Scientist: The target is a DUF3227 domain-containing protein from a Desulfurococcaceae archaeon: MISRSSRVDKDELISYVRSYSLRVMPGLLNILNKVFIARFGTDMVALFLNDSKKVYETLLSLYGNEDTVTLIMSYLLIKPMLIRLGRLDLVDKALTLAMKNPEGFREMLRSLNVDL

The starting nanobody, numbered sequentially along its chain, is: QVKLEESGGGLVQAGGSLRLSCAASGSLSSLLVVGWFRQAPGKEREFVADITIRGGSTYYADSVKGRFTIYRDNYKNTVYLQMNSLKPEDTAVYYCNALDFVNSASYWGQGTQVTVSS

Modelled complex:
């Protein structure tokens, strides 16, 4: 039987990214999650995989500065995700897609065997 | 270390208006967002609206869109909730909440009662 071990479970990916980002910036992640839970009923990491553009737009409304938002998304969301997927070479592409082309972002995740 | 003080609650007939105020004890500059939640008897506290401090961007729960307006006074360290076309379903204790990104803290006021009679 051919193994299905190459598929990445969506909930496992979310849990990995949460744990990673809590370890590196716990104060920032905790405060941002309060905004996302209040507005959308779900935390930032979970919303990111479902609607990356809404995460981007929400962060931009909070900080008013695209460079700041790009850093937050890169360090709390994109890099931890791509570390788990073994593809840190894709950080810039993933950032651009997540911010500007959310369907293209989801297609990239599917090509990396994420079971959305 | 921000202290929040709500005011402006009261009794009003359906269709009426109230303006709630949330006065902060100091500068709003460390805050990411200031918002309003409400809690009716026997219900969970629910989000009403918030405003971002940097850009003044607003966000509303669906149940209040078009009737409520959140805004701030840059000179008074105060956030307001203008509530128009009030309904009995808006009856609740209204709480001000602020999220402080510098101190990674969440602050709550004591609440102000809004009662809308039919």
């Amino acid at each position: 039987m051919i193994s299905r071990s190459s598929r990445v479970d969506k909930d496992e990916l979310i849990s990995y990214v949460r744990s990673y980002s809590l370890r590196v910036m716990p104060g920032l992640l905790n405060i941002l999650n309060k905004v996302f839970i209040a507005r959308f009923g779900t935390d930032m990491v979970a919303l990111f995989l479902n609607d990356s553009k809404k995460v981007y737009e929400t962060l931009l409304s909070l900080y008013g500065n695209e460079d700041t938002v790009t850093l937050i998304m890169s360090y709390l969301l994109i890099k931890p995700m791509l570390i788990r997927l073994g593809r840190l070479d894709l950080v810039d592409k993933a950032l651009t897609l997540a911010m500007k082309n959310p369907e293209g972002f989801r297609e990239m995740l599917r090509s990396l065997n994420v079971d959305l | 270390q921000v202290k929040l003080e709500e005011s402006g609650g009261g009794l009003v007939q359906a269709g009426g208006s109230l303006r709630l105020s949330c006065a902060a004890s100091g500068s709003l500059s460390s805050l990411l967002v200031v918002g309003w939640f409400r809690q009716a008897p026997g219900k969970e506290r629910e989000f009403v609206a918030d405003i971002t401090i940097r850009g003044g961007s607003t966000y509303y729960a669906d149940s209040v869109k078009g009737r409520f307006t959140i805004y701030r006074d840059n000179y008074k360290n105060t956030v307001y909730l203008q509530m128009n076309s009030l309904k009995p379903e808006d009856t609740a204790v209204y709480y001000c909440n602020a999220l402080d990104f510098v101190n990674s803290a969440s602050y709550w006021g004591q609440g102000t009662q809004v009662t809308v009679s039919s």

Colleague: All structures and binding effects here are computed rather than measured.

Scientist: What happens in the first trial, with L99->F and D100->S in the binder's CDR3?

Colleague: The pair is predicted to impair binding severely. L99 lies against the target's helical residues I31, K34 and V35, while D100 only grazes I31. The variant has no reliable pose. An aromatic ring may crowd the helix, but either change could be responsible.

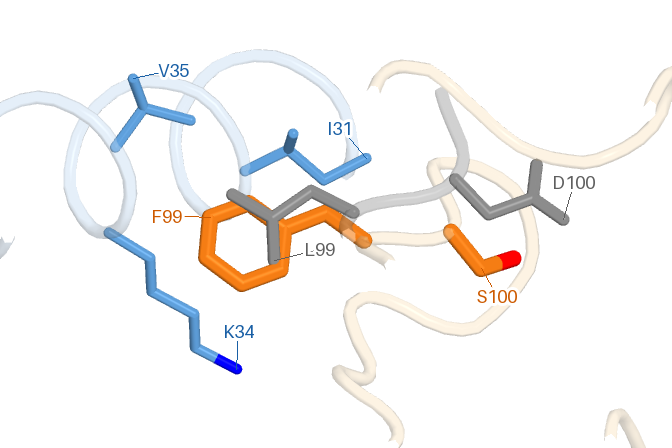
L99->F and D100->S near target I31, K34 and V35, with old side chains gray, new ones orange and target residues blue. The close-ups each come from a single predicted structure, whose polar contacts are dashed; only those that persist from model to model count as bonds in the text.

Scientist: What about D50->E and Y59->D in CDR2?

Colleague: They are predicted to diminish binding greatly. D50 forms a salt bridge with target R39, and Y59 rests against target R39 and F40. No dependable pose emerges afterward. Glutamate keeps the charge but reaches farther, while aspartate removes a broad ring, so extra acidity may be no substitute for fit.

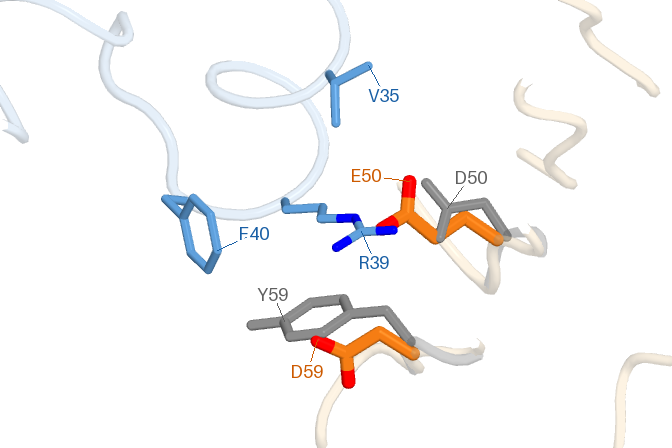
D50->E and Y59->D, laid onto the earlier pose, near target V35, R39 and F40.

Scientist: And G55->V, also in CDR2?

Colleague: This is predicted to boost binding. Glycine makes no consistent contact, whereas valine meets target S61 near the end of a helix. Its small branched side chain probably fills unused space and may steady the loop. This variant becomes the current lead.

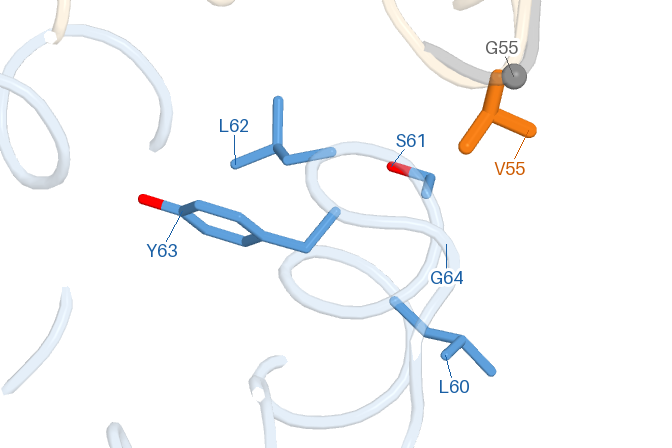
G55->V beside target residues L60 through G64.

Scientist: How do S104->R and S106->G in CDR3 fare on that background?

Colleague: They are predicted to impair binding sharply. S104 sits against target G27 and S106 against target K34, but the variant cannot be placed reliably. Arginine adds bulk and charge, while glycine removes a contacting side chain and adds flexibility. This trial cannot separate those effects.

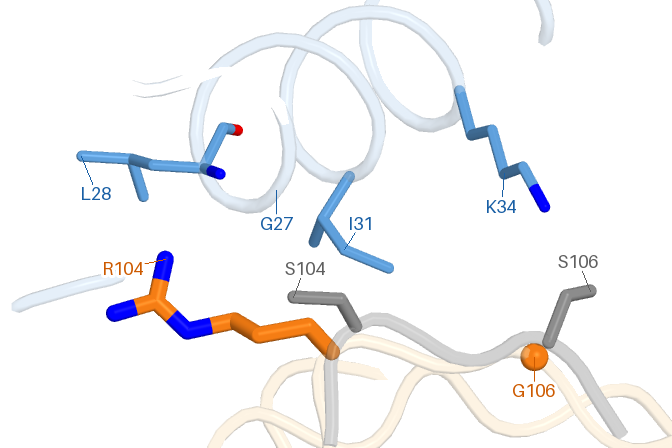
S104->R and S106->G near target G27, L28, I31 and K34.

Scientist: Suppose two binder aspartates become leucines, D50->L and D100->L?

Colleague: That is predicted to diminish binding drastically. Leucine cannot reproduce D50's salt bridge with target R39, and the pose becomes uncertain. Since D100 only brushes target I31, the missing bridge is the likelier cause, though this remains an inference.

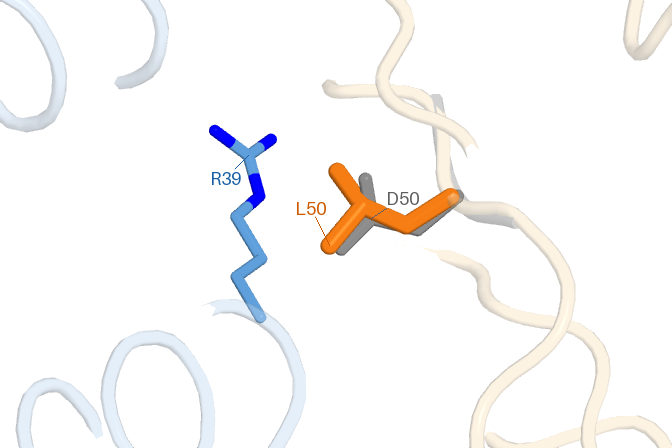
D50->L, laid onto the earlier pose, beside target R39.

Scientist: What does the binder's S104->N do alone?

Colleague: It is predicted to leave binding about the same. Asparagine contacts target G27 just as serine does. A slightly larger neutral side chain seems to fit without adding anything useful, so the current lead keeps serine.

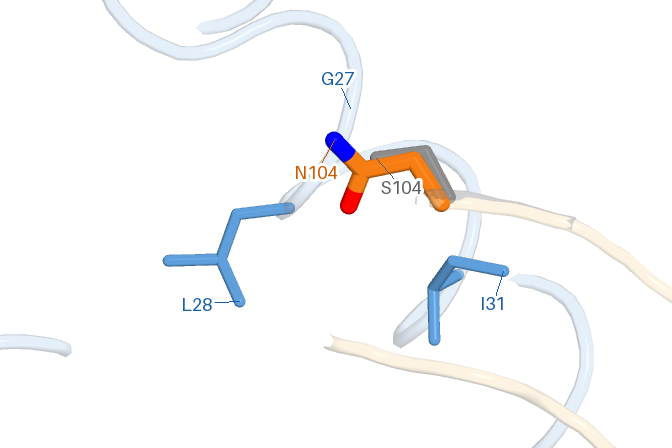
S104->N near target G27, L28 and I31.

Scientist: And V33->L in CDR1 together with S104->K?

Colleague: These changes are predicted to impair binding heavily. Leucine turns a marginal contact with target V35 into a fuller one, and lysine still meets target G27. The contacts don't explain the drop. Positive charge may suit this largely nonpolar patch poorly, or leucine may strain its own loop.

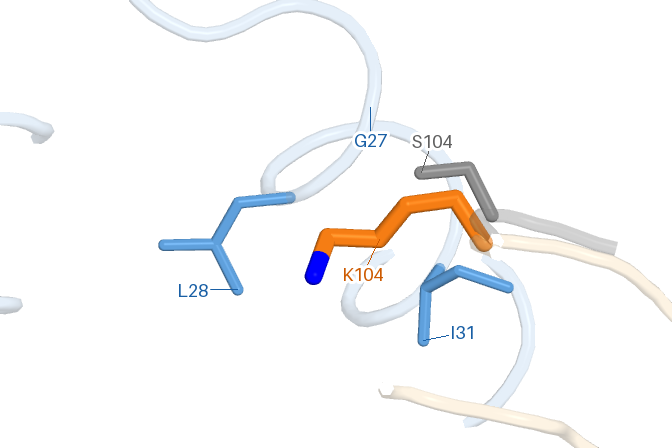
S104->K near target G27, L28 and I31.

Scientist: What comes of R54->L in CDR2 with L99->Y?

Colleague: The combination is predicted to diminish binding substantially. Binder position 54 keeps its contact with target Y63. In the current lead, L99 leans on target K34; tyrosine also reaches I31 and V35, but binder S106 loses K34. The ring may displace its neighbors, although R54->L could contribute too.

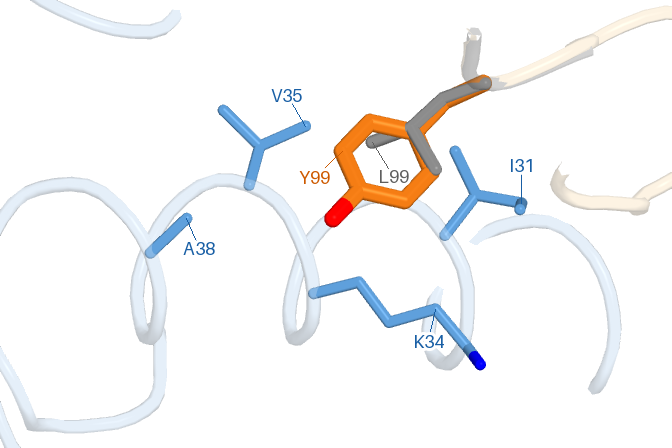
L99->Y near target I31, K34, V35 and A38.

Scientist: What about the binder's R54->Y by itself?

Colleague: Predicted binding is essentially unchanged. Arginine lies against target Y63, whereas tyrosine only skims target L62. That suggests neither the positive charge nor the Y63 contact is essential here. The current lead retains arginine.

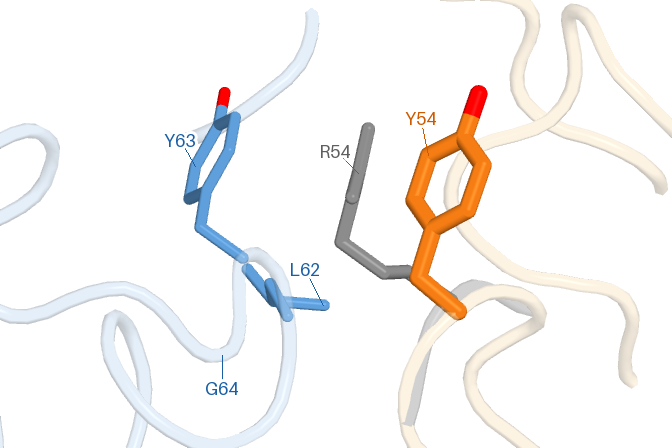
R54->Y near target L62, Y63 and G64.

Scientist: And R54->A with its CDR2 neighbor S57->K?

Colleague: This pair is predicted to impair binding markedly. Alanine gives up target Y63 for a faint touch on L62, while lysine keeps serine's contact with target S61. Tyrosine makes the same trade at 54 without cost, so the contacts fall short of an explanation. Alanine's smallness or lysine's length and charge could matter.

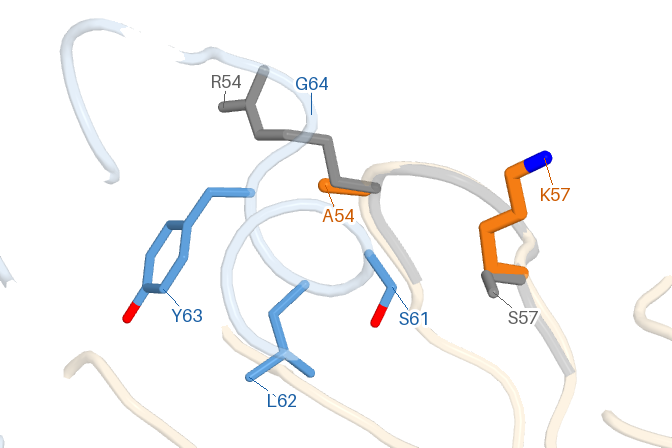
R54->A and S57->K near target S61, L62, Y63 and G64.

Scientist: Does a smaller side chain in CDR3, L99->V, make a difference?

Colleague: It is predicted to diminish binding. Valine contacts target I31 and V35 instead of K34. Meanwhile, binder L32 trades target L62 for I31, and binder S104 loses target G27. The shorter side chain seems to make the loops settle differently, suggesting that leucine's reach matters as well as its hydrophobicity.

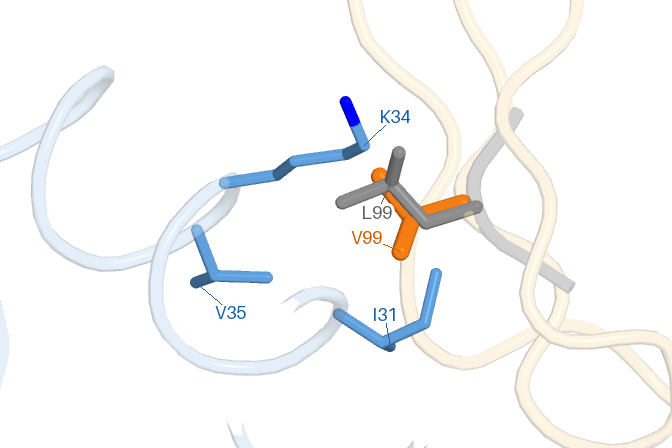
L99->V near target I31, K34 and V35.

Scientist: What happens with the binder's S104->R alone?

Colleague: It is predicted to impair binding greatly. Arginine still meets target G27, and binder L99 even gains target I31, so lost contacts aren't the explanation. A long cation may be unwelcome on a helix that carries K34. This change could also account for the earlier S104->R pair's result, and the reasoning fits the lysine variant.

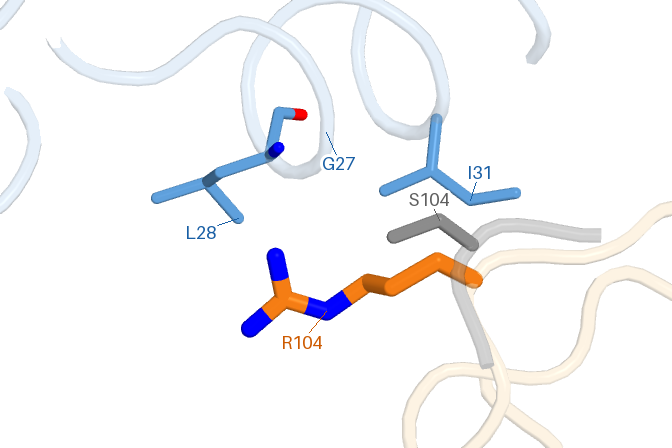
S104->R near target G27, L28 and I31.

Scientist: And removing a CDR2 side chain with D50->G?

Colleague: That alone is predicted to diminish binding severely, leaving no trustworthy pose. Glycine has nothing to pair with target R39 and may also loosen the binder's strand. Together with the other variants at 50, it points to a short acidic side chain as an anchor.

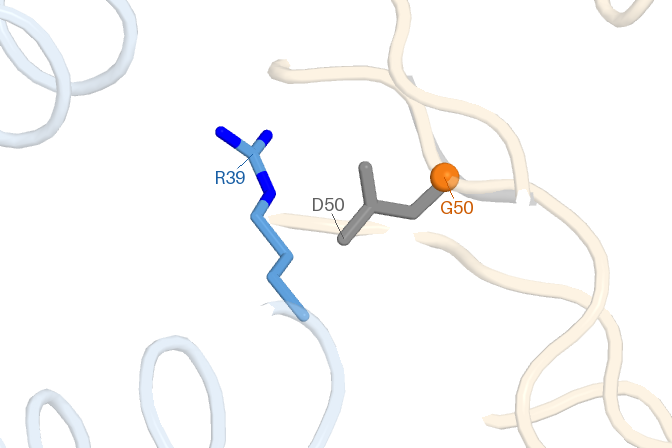
D50->G, laid onto the earlier pose, beside target R39.

Scientist: How about Y59->F nearby?

Colleague: It is predicted to have little effect on binding. Phenylalanine rests against target R39 and F40 as tyrosine does, so the ring appears to do the work and the hydroxyl looks dispensable. Y59 stays in the current lead.

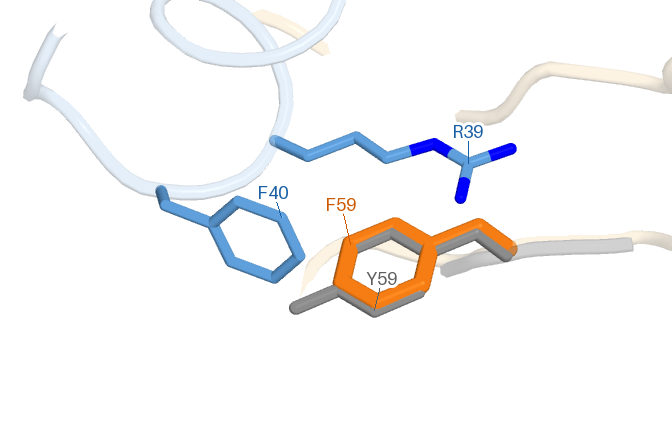
Y59->F beside target R39 and F40.

Scientist: What do F101->D and S106->E do in CDR3?

Colleague: Together they are predicted to improve binding. F101 contacts target L28, whereas aspartate sits against target Y63 and hydrogen-bonds to it. E106 keeps serine's contact with target K34 and adds a salt bridge, and binder L99 gains target I31. Both acids find complementary partners, though neither can be credited alone. Both join V55 in the current lead.

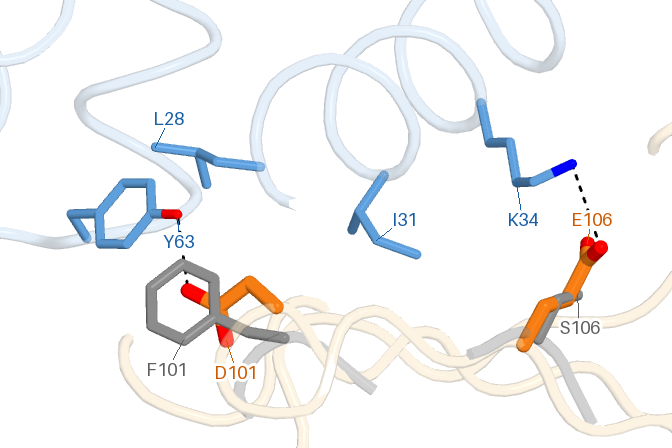
F101->D and S106->E near target L28, I31, K34 and Y63.

Scientist: From there, what about T52->S in CDR2?

Colleague: It is predicted to leave binding much as it is. Threonine touches target S61 and L62 and hydrogen-bonds to the S61 backbone. Serine bonds to the backbone of both but nestles only against L62. Binder S57 also bonds to the S61 backbone, while binder V55 and L99 gain target Y63 and V35, respectively. These additions bring no clear benefit, and T52 stays.

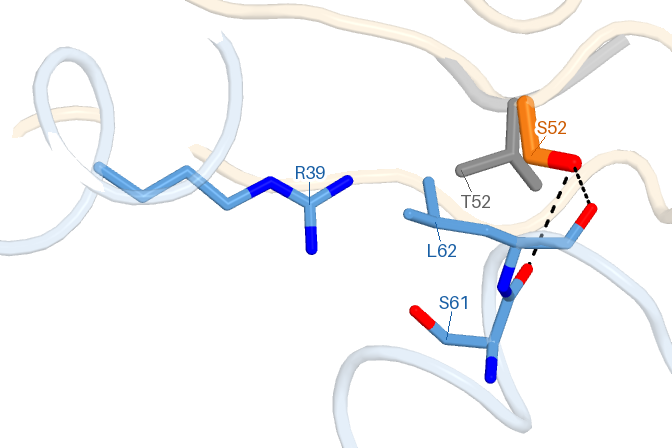
T52->S near target R39, S61 and L62.

Scientist: And S104->M with A105->I in CDR3?

Colleague: Predicted binding holds about level. Methionine extends serine's contact with target G27 to L28 and I31, while isoleucine, like alanine, only grazes I31. A long neutral side chain can apparently fit at 104, which suggests charge is the trouble with arginine. Neither change is carried forward.

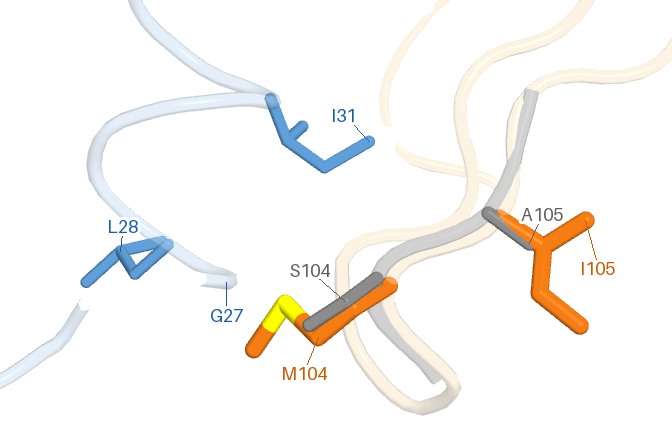
S104->M and A105->I near target G27, L28 and I31.

Scientist: What about the binder's D101->W?

Colleague: It is predicted to impair binding. Aspartate's hydrogen bond and close contact with target Y63 disappear, and tryptophan finds no stable partner. Binder R54 picks up Y63, apparently without compensating. This supports a contribution from D101, probably as a compact hydrogen-bond acceptor.

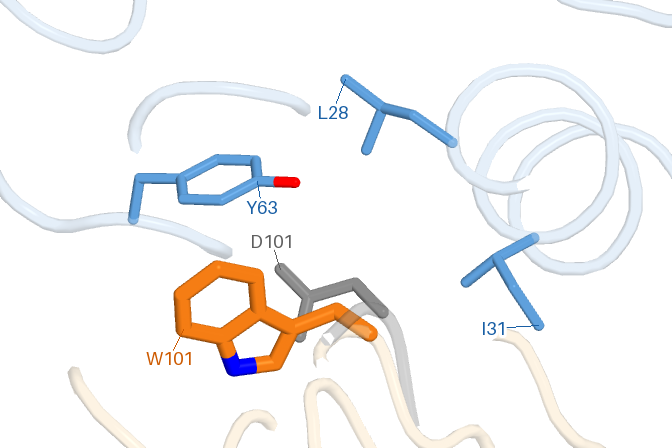
D101->W near target L28, I31 and Y63.

Scientist: Which design comes out best overall?

Colleague: The one carrying G55->V, F101->D and S106->E. Together these are predicted to boost binding greatly over the start, with a confidently modelled interface. Its sequence is: QVKLEESGGGLVQAGGSLRLSCAASGSLSSLLVVGWFRQAPGKEREFVADITIRVGSTYYADSVKGRFTIYRDNYKNTVYLQMNSLKPEDTAVYYCNALDDVNSAEYWGQGTQVTVSS

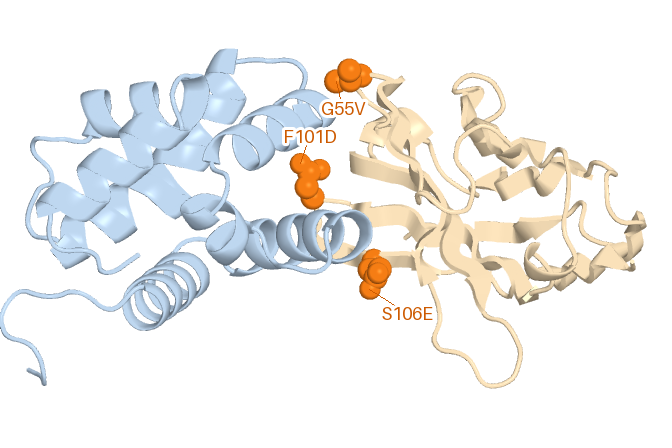
The final complex, with the target pale blue, the binder pale orange and side chains that differ from the start as orange spheres.

Scientist: So what does this target want from a binder?

Colleague: The predictions favor well-placed acids around a snug nonpolar core. Binder D50 pairs with target R39, E106 pairs with target K34, and D101 hydrogen-bonds to target Y63. The support for D50 is strongest, while E106 appears only alongside other changes.

For the core, they favor leucine at binder 99 against target I31 and K34, and an aromatic ring at binder 59 against target R39 and F40. Near target S61, they favor valine at binder 55 and a small hydroxyl-bearing residue at binder 52. Binder L32 covers target L62 and Y63, and framework F37 and F47 meet target A38, though no trial changes those three.

Binder 104 tolerates neutral side chains, but the predictions argue against positive charge there, removing the acid at 50, shortening 99 to valine or putting tryptophan at 101. Aromatics at 99 and lysine at 57 are also suspect, though seen only in paired changes. Throughout, matching shape and charge appears to matter more than simply adding contacts.